# Mutating a nanobody against a rhodanese domain

The target is a rhodanese domain protein from Dethiosulfovibrio, possibly one domain of a longer chain. The binder is a 115-residue nanobody.

Target sequence: MTAINTKEFCKLMKQEGTFIVDVREAEQYADAHIKNAFNIPSDEVIECSDDLPKEEKILVVCGDGETSKTIAEELKGKGFDASYLEGGIEKGWKAFKLPTAHSCAT

Starting nanobody: EVQLVESGGGLVQTGDSLRLSCAASGSDVSKNAVAWFRQAPGKQRELVARVFSSGLLNYADFAKVRFTISRDTAKQTVYLQMSSLRPEDTAVYYCAVTIGREFYWGQGTQVTVSS

Backbone model:
């Protein structure tokens, strides 16, 4: 199932072998992101996909869910177990008033 | 046969620096992603940093300011430079390489940070 809602996302992110990829630009990620999400901007993530293990569940996030949907579908076409957060950070994650992290490098 | 050997761990004080090394054999660190993970007592193993075969770097939040991953392809070695160490960084640190989209793990090196 490619699209997942925020409640399902929260369950999955607690599991081992799951990692979260934030495909926004580095500045947006640094400002606020889901804790321990890894930032791989959307224009690079497909290029790096051969380095990702197929055995892991990949959770793709972006601001509103549209770019991450495209990326998750492309990764799925390459044989990955990829899903994306419906509504992204702004309409999914924040609508449940869930906390975000920021980069201290600012 | 893929072998990864971590070294450089030890007992240090809060605020110290350490450099961990991961010597790889049977694989080519320039062609495969290499990562550092850590596992503290009673906690899940967590990713610290990864270098993709392309050279792209990726860090966990806690590591972005204080830790640097790098690789030396001539020596087939991947490093984790850790600075401003804190007691919560106490863990066994593992090197891992992704080959054929599977993980291969080293035995780990202990880092203990006292207050």
């Amino acid at each position: 199932m490619t699209a997942i809602n925020t409640k399902e996302f929260c369950k999955l992110m607690k599991q081992e072998g799951t990692f979260i990829v934030d495909v926004r630009e580095a500045e947006q990620y640094a400002d606020a992101h889901i804790k321990n999400a890894f930032n791989i901007p959307s224009d690079e993530v497909i290029e790096c996909s051969d380095d990702l293990p197929k055995e892991e569940k990949i959770l793709v996030v972006c601001g509103d869910g549209e770019t991450s949907k495209t990326i998750a579908e492309e990764l799925k076409g390459k044989g990955f177990d990829a899903s994306y957060l419906e509504g992204g950070i702004e309409k999914g994650w924040k609508a449940f008033k869930l906390p975000t992290a920021h980069s201290c490098a600012t | 046969e893929v072998q990864l050997v971590e070294s450089g761990g030890g007992l240090v004080q809060t605020g110290d620096s350490l450099r961990l090394s991961c010597a790889a054999s049977g694989s080519d660190v320039s062609k495969n992603a290499v990562a550092w993970f850590r596992q503290a007592p009673g906690k899940q193993r967590e990713l610290v940093a990864r270098v993709f075969s392309s050279g792209l770097l990726n860090y966990a939040d806690f590591a972005k300011v204080r830790f640097t991953i790098s690789r030396d392809t001539a020596k087939q070695t991947v490093y984790l430079q850790m600075s401003s160490l804190r007691p919560e960084d106490t863990a066994v640190y593992y090197c891992a390489v992704t080959i054929g989209r599977e993980f291969y793990w080293g035995q780990g090196t202990q880092v203990t940070v006292s207050s």

The target's site combines strand residues F19, F38 and I40, an acidic stretch from E44 to D51, the loop from L52 to E56, and nearby F80. Numbering is sequential along each chain, with no antibody scheme.

Every structure and outcome here is computed, and none is measured. Each mutant is compared with the parent, the best design so far.

## N58I

Problem: In the binder's CDR2, N58 touches target F38 and hydrogen-bonds to the N39 backbone. How does isoleucine compare?

Solution: The modelled interface improves greatly, and this becomes the parent. I58 gives up the hydrogen bond but contacts both F19 and F38, whose rings probably suit a hydrophobic neighbor.

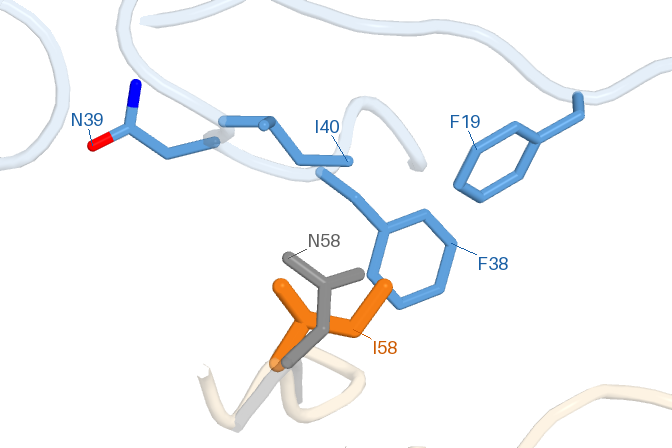
N58I by target F19, F38 and N39, with the old side chain gray, the new orange and target residues blue. Throughout, dashed lines are the polar contacts of just the one model drawn; the text follows the consensus of the predictions, so the two can differ.

## A33I

Problem: Binder A33, in CDR1, rests against target D51. What does a larger side chain do?

Solution: The calculation strongly disfavors it and finds no reliable binding geometry. Branched isoleucine may crowd the aspartate.

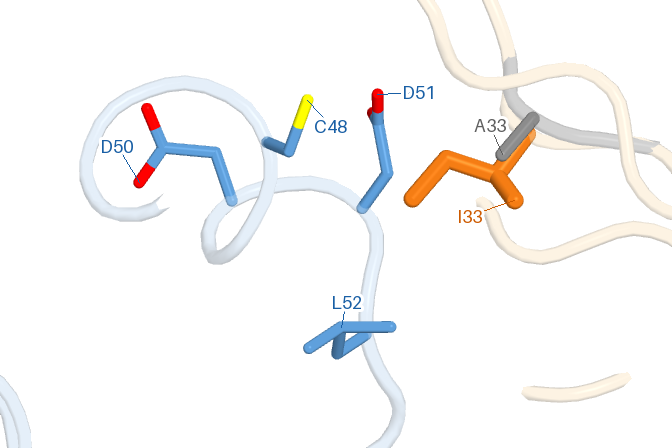
A33I near target D51, overlaid on the parent's pose.

## F52V+R101Y

Problem: Binder F52 nestles among target I40, C48, D51 and L52. R101, in CDR3, touches L52 through K54 and F80, and bonds to the K54 and K78 backbones. What if both change?

Solution: The pair is predicted to weaken binding sharply, leaving the placement uncertain. Valine may underfill the space around position 52, though either mutation could be responsible.

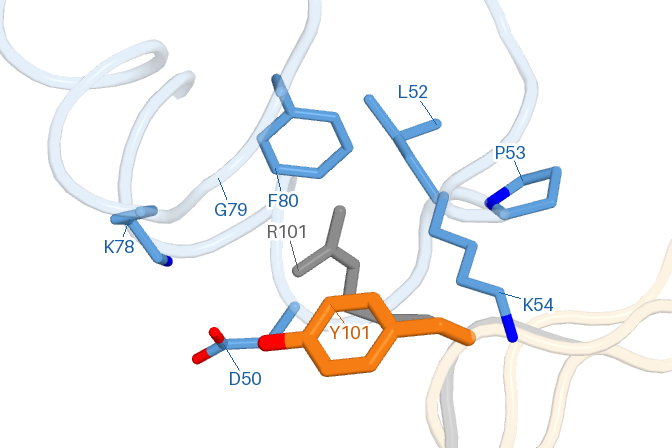
R101Y near target K54 and F80, overlaid on the parent's pose.

## L56I+R101G

Problem: Binder L56 leans on target I40, while R101 lies along the K54 loop. How do isoleucine and glycine fare?

Solution: The modelled interface deteriorates badly, with no dependable pose. Removing arginine's whole side chain seems the larger disturbance, but the two effects are not separated.

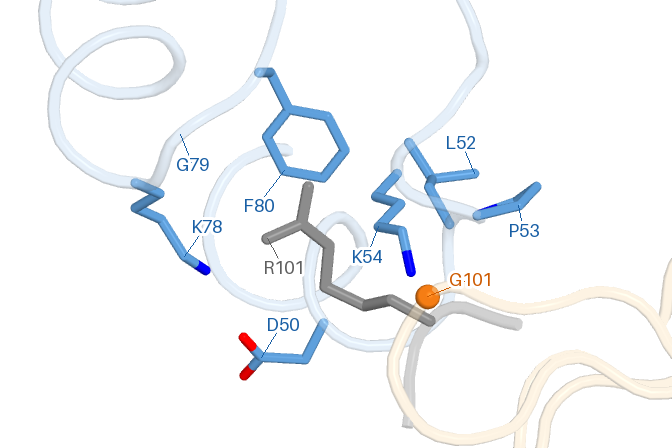
R101G near target K54 and F80, overlaid on the parent's pose.

## F52R

Problem: Binder F52 touches target D51 as well as I40, C48 and L52. Does arginine suit this setting?

Solution: It is heavily disfavored by the calculation, which cannot place the binder with confidence. Despite nearby acids, this largely nonpolar spot probably accommodates a charge poorly.

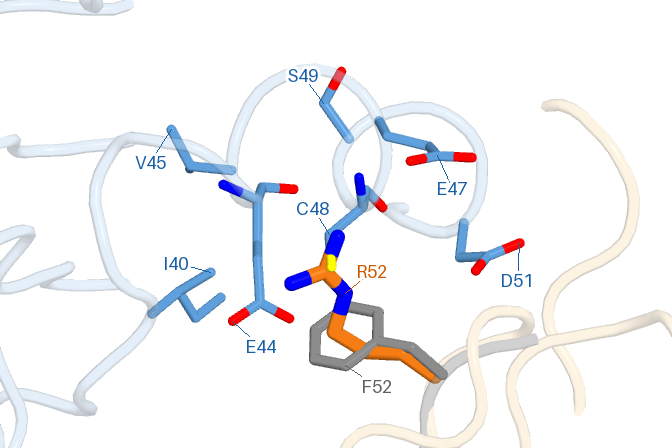
F52R near target I40, C48 and D51, overlaid on the parent's pose.

## R50V+F52Y

Problem: Binder R50 only grazes target F19, L52 and E56, while F52 sits against I40, C48, D51 and L52. What do valine and tyrosine bring?

Solution: Predicted binding weakens greatly, and no clear pose emerges. Tyrosine's hydroxyl may fit poorly, or R50 may matter more than its light contacts suggest.

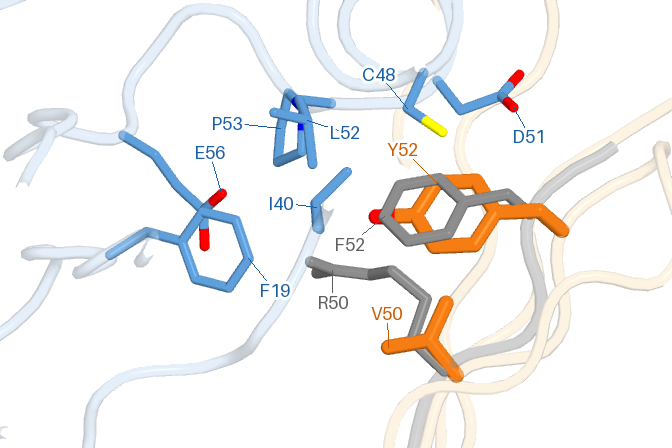
R50V+F52Y near target F19, I40 and L52, overlaid on the parent's pose.

## I58K

Problem: Binder I58 lies against target F19 and F38. Can lysine take its place?

Solution: The modelled interface deteriorates severely, and the binder's position becomes uncertain. The rings likely offer little compensation for burying a charge.

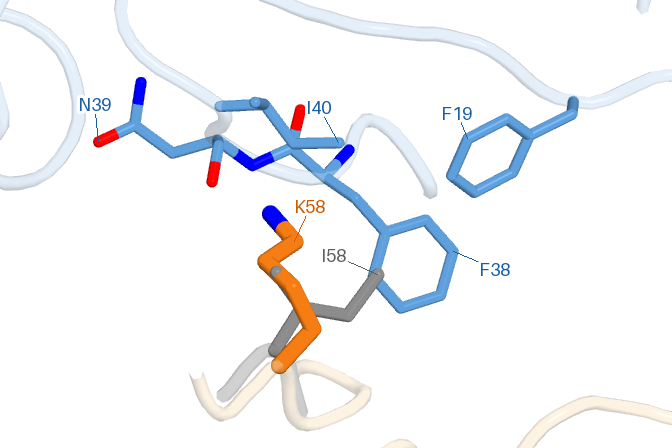
I58K near target F19 and F38, overlaid on the parent's pose.

## S53D

Problem: Binder S53 hydrogen-bonds to target D51 through both backbone and side chain. What happens with aspartate?

Solution: The prediction is essentially unchanged, so the parent stays. D53 keeps the backbone bond but brings two negative charges together. A new salt bridge from binder R50 to target E56 may offset that cost.

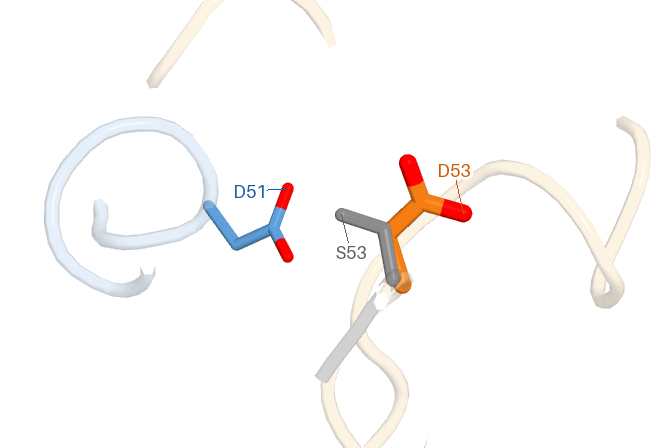
S53D beside target D51.

## S54N+I58N

Problem: Binder S54 only brushes target C48 and D51, and I58 contacts F19 and F38. What does asparagine do at both positions?

Solution: The pair is predicted to strengthen binding and becomes the parent. N54 hydrogen-bonds to target E44 and touches E47, while the restored N58 trades F19 for the N39 backbone. Since isoleucine was preferred at 58 earlier, N54 plausibly drives the gain, although it is not tested alone.

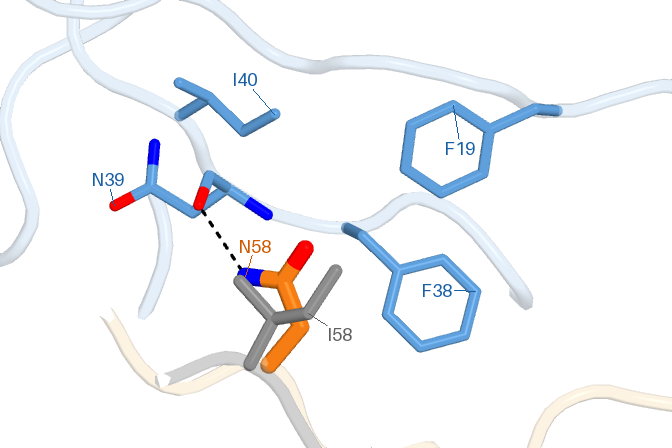
I58N beside target F19, F38 and N39.

## R101Y+F103Y

Problem: Binder R101 now touches target D50, K54 and F80 and bonds to the K54 and K78 backbones. F103 rests on P53. How do two tyrosines compare?

Solution: The calculation favors them, and both carry forward. Y101 loses the K78 bond, keeps the other contacts and hydrogen-bonds to D50. Y103 keeps P53 and adds a hydrogen bond to E56. Each ring apparently preserves packing while offering an acid a hydroxyl, though their shares of the gain are unknown.

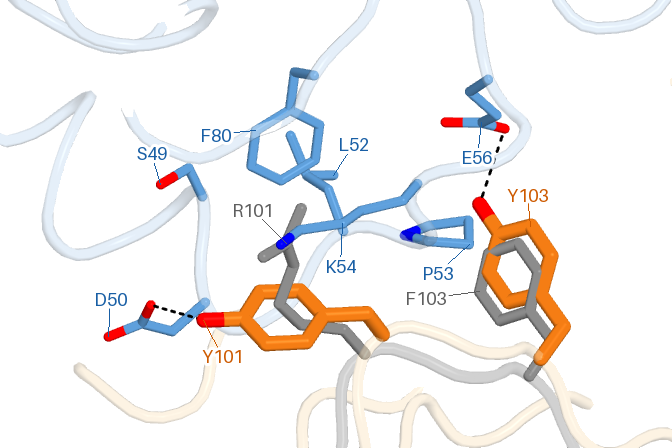
R101Y+F103Y beside target D50, P53, K54, E56 and F80.

## N54D+T98I

Problem: Binder N54 bonds to target E44. T98, in CDR3, touches D51 and L52 and bonds to the D51 backbone. What follows from replacing both?

Solution: The modelled interface deteriorates drastically, without a trustworthy pose. Each mutation removes a side-chain hydrogen-bond donor, so either could contribute.

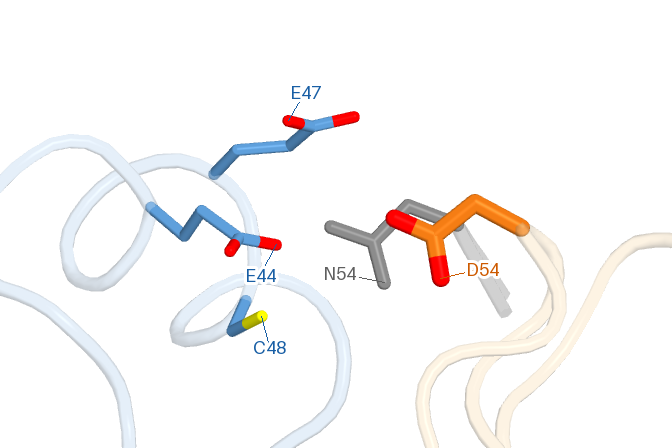
N54D near target E44 and E47, overlaid on the parent's pose.

## N54D

Problem: Binder N54 meets target E44 and E47. What does aspartate do by itself?

Solution: This mutation alone is predicted to weaken binding greatly. D54 sits close to E44, probably turning a hydrogen bond into repulsion. That could account for the previous result without T98I.

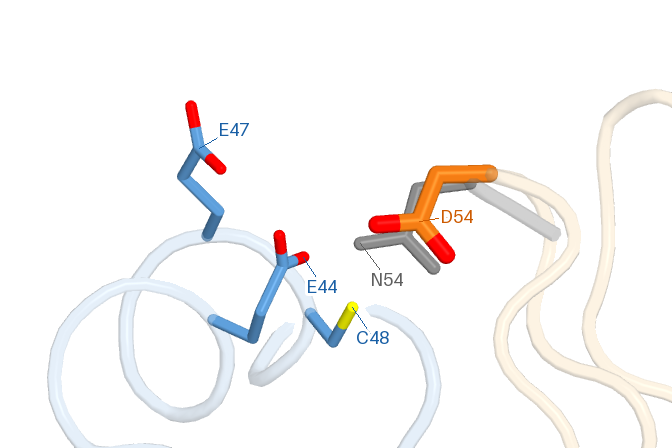
N54D beside target E44 and E47.

## A33I+N54D

Problem: Binder A33 touches target D51, and N54 bonds to E44. How do these mutations behave together?

Solution: The calculation strongly disfavors the combination and settles on no convincing pose. Each was costly alone, and neither appears to rescue the other.

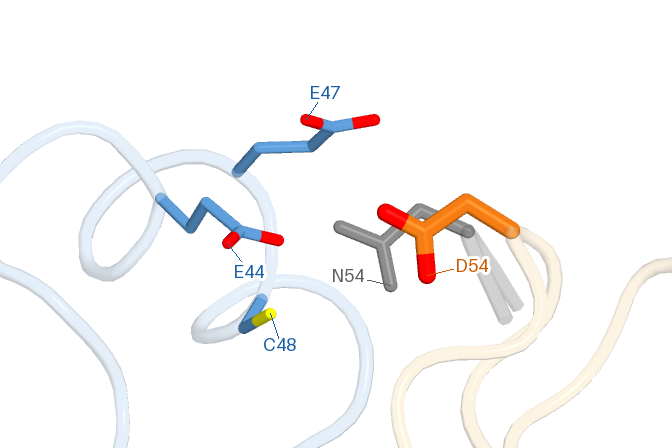
N54D near target E44 and E47, overlaid on the parent's pose.

## L56Y+Y101E

Problem: Binder L56 contacts target I40, while Y101 bonds to D50 and lies against K54 and F80. What do tyrosine and glutamate offer?

Solution: Predicted binding falls steeply. Y56 gains contacts with N39, P41 and C48, and E101 forms a salt bridge with K54. However, E101 loses F80 and puts a negative charge near D50, which may outweigh those additions. Neither mutation is isolated.

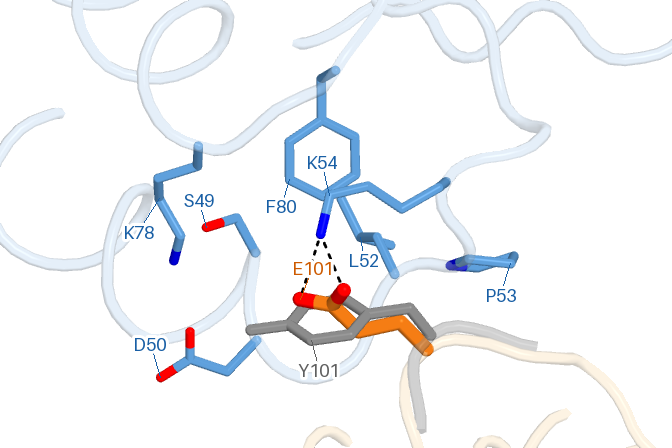
Y101E beside target D50, K54 and F80.

## N58S+Y101W

Problem: Binder N58 engages target F38 and N39, and Y101 spans D50, K54 and F80. What about shrinking one and enlarging the other?

Solution: The modelled interface deteriorates substantially. S58 scarcely reaches F38, and W101 holds K54 but loses D50 and F80. Both losses may contribute.

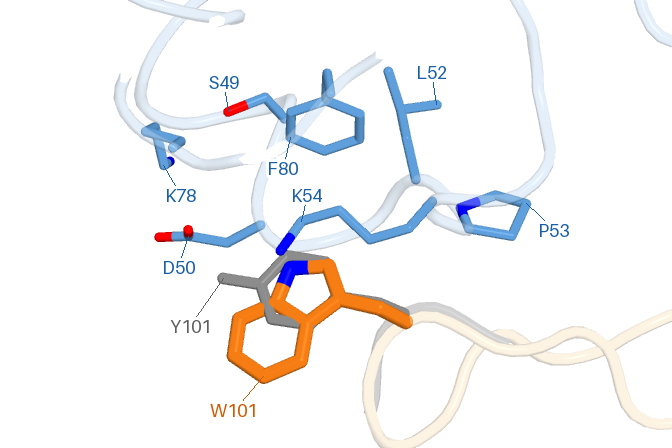
Y101W beside target D50, K54 and F80.

## N54S+Y101K

Problem: Binder N54 and Y101 hydrogen-bond to target E44 and D50, respectively. Can serine and lysine stand in?

Solution: The pair is strongly disfavored by the calculation. S54 seems too short to reach E44, and K101 only rests against K54. Positive charge evidently does not guarantee a contact with D50.

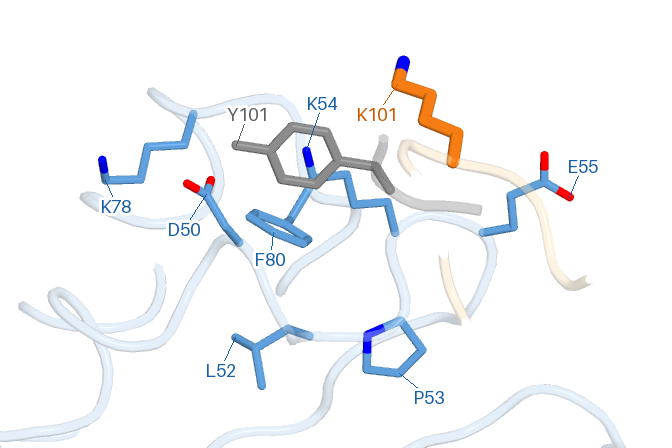
Y101K beside target D50, K54 and F80.

## Y59L

Problem: Binder Y59 makes only glancing contact with target F38. Does leucine change anything?

Solution: The modelled interface holds about level, and the parent is kept. L59 is just as peripheral, which probably explains the tolerance.

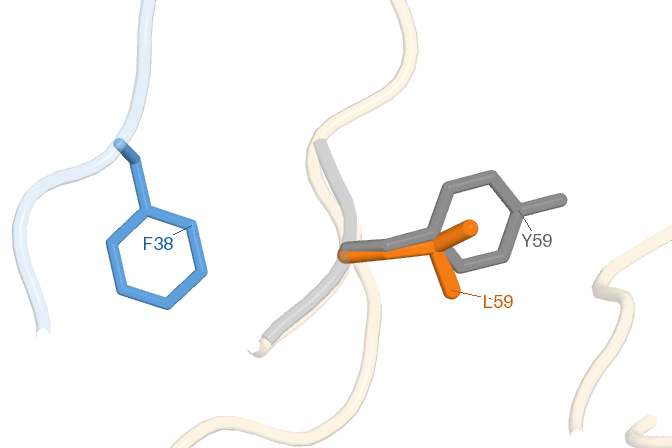
Y59L beside target F38.

## What this target wants from a binder

The best design carries S54N+R101Y+F103Y, with position 58 back at asparagine. Its interface is confidently modelled, and it is predicted to bind much more strongly than the start.

Final nanobody: EVQLVESGGGLVQTGDSLRLSCAASGSDVSKNAVAWFRQAPGKQRELVARVFSNGLLNYADFAKVRFTISRDTAKQTVYLQMSSLRPEDTAVYYCAVTIGYEYYWGQGTQVTVSS

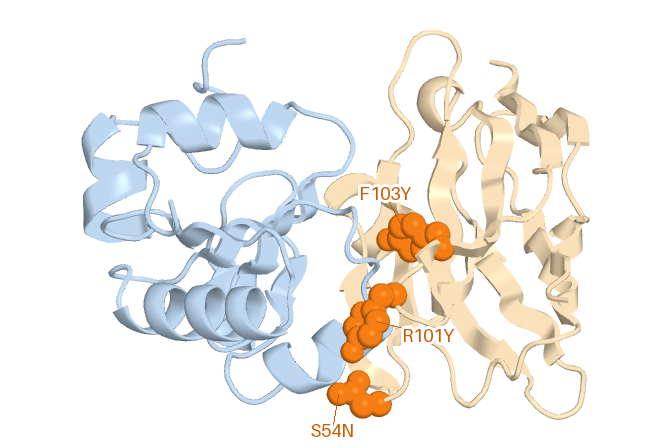
The final complex, with the target pale blue, the binder pale orange and side chains that differ from the start as orange spheres.

The predictions favor phenylalanine at binder position 52, against target I40, C48 and L52, and a small residue at 33 beside D51. Binder S53 and T98 also hold D51 in the model. At 58, next to target F38, both isoleucine and asparagine feature in favored designs, though isoleucine is never tried alongside N54.

Around the target's acids, the predictions favor neutral hydrogen-bond donors: binder N54 for E44, Y101 for D50 and Y103 for E56. The tyrosine rings also cover target K54, F80 and P53.

They argue against bulk at binder position 33, positive charge at 52 or 58, and negative charge at 54. Every mutant that replaces F52 or Y101 is disfavored, though mostly with a second mutation present. Aspartate at 53 and leucine at 59 are tolerated, with no predicted benefit.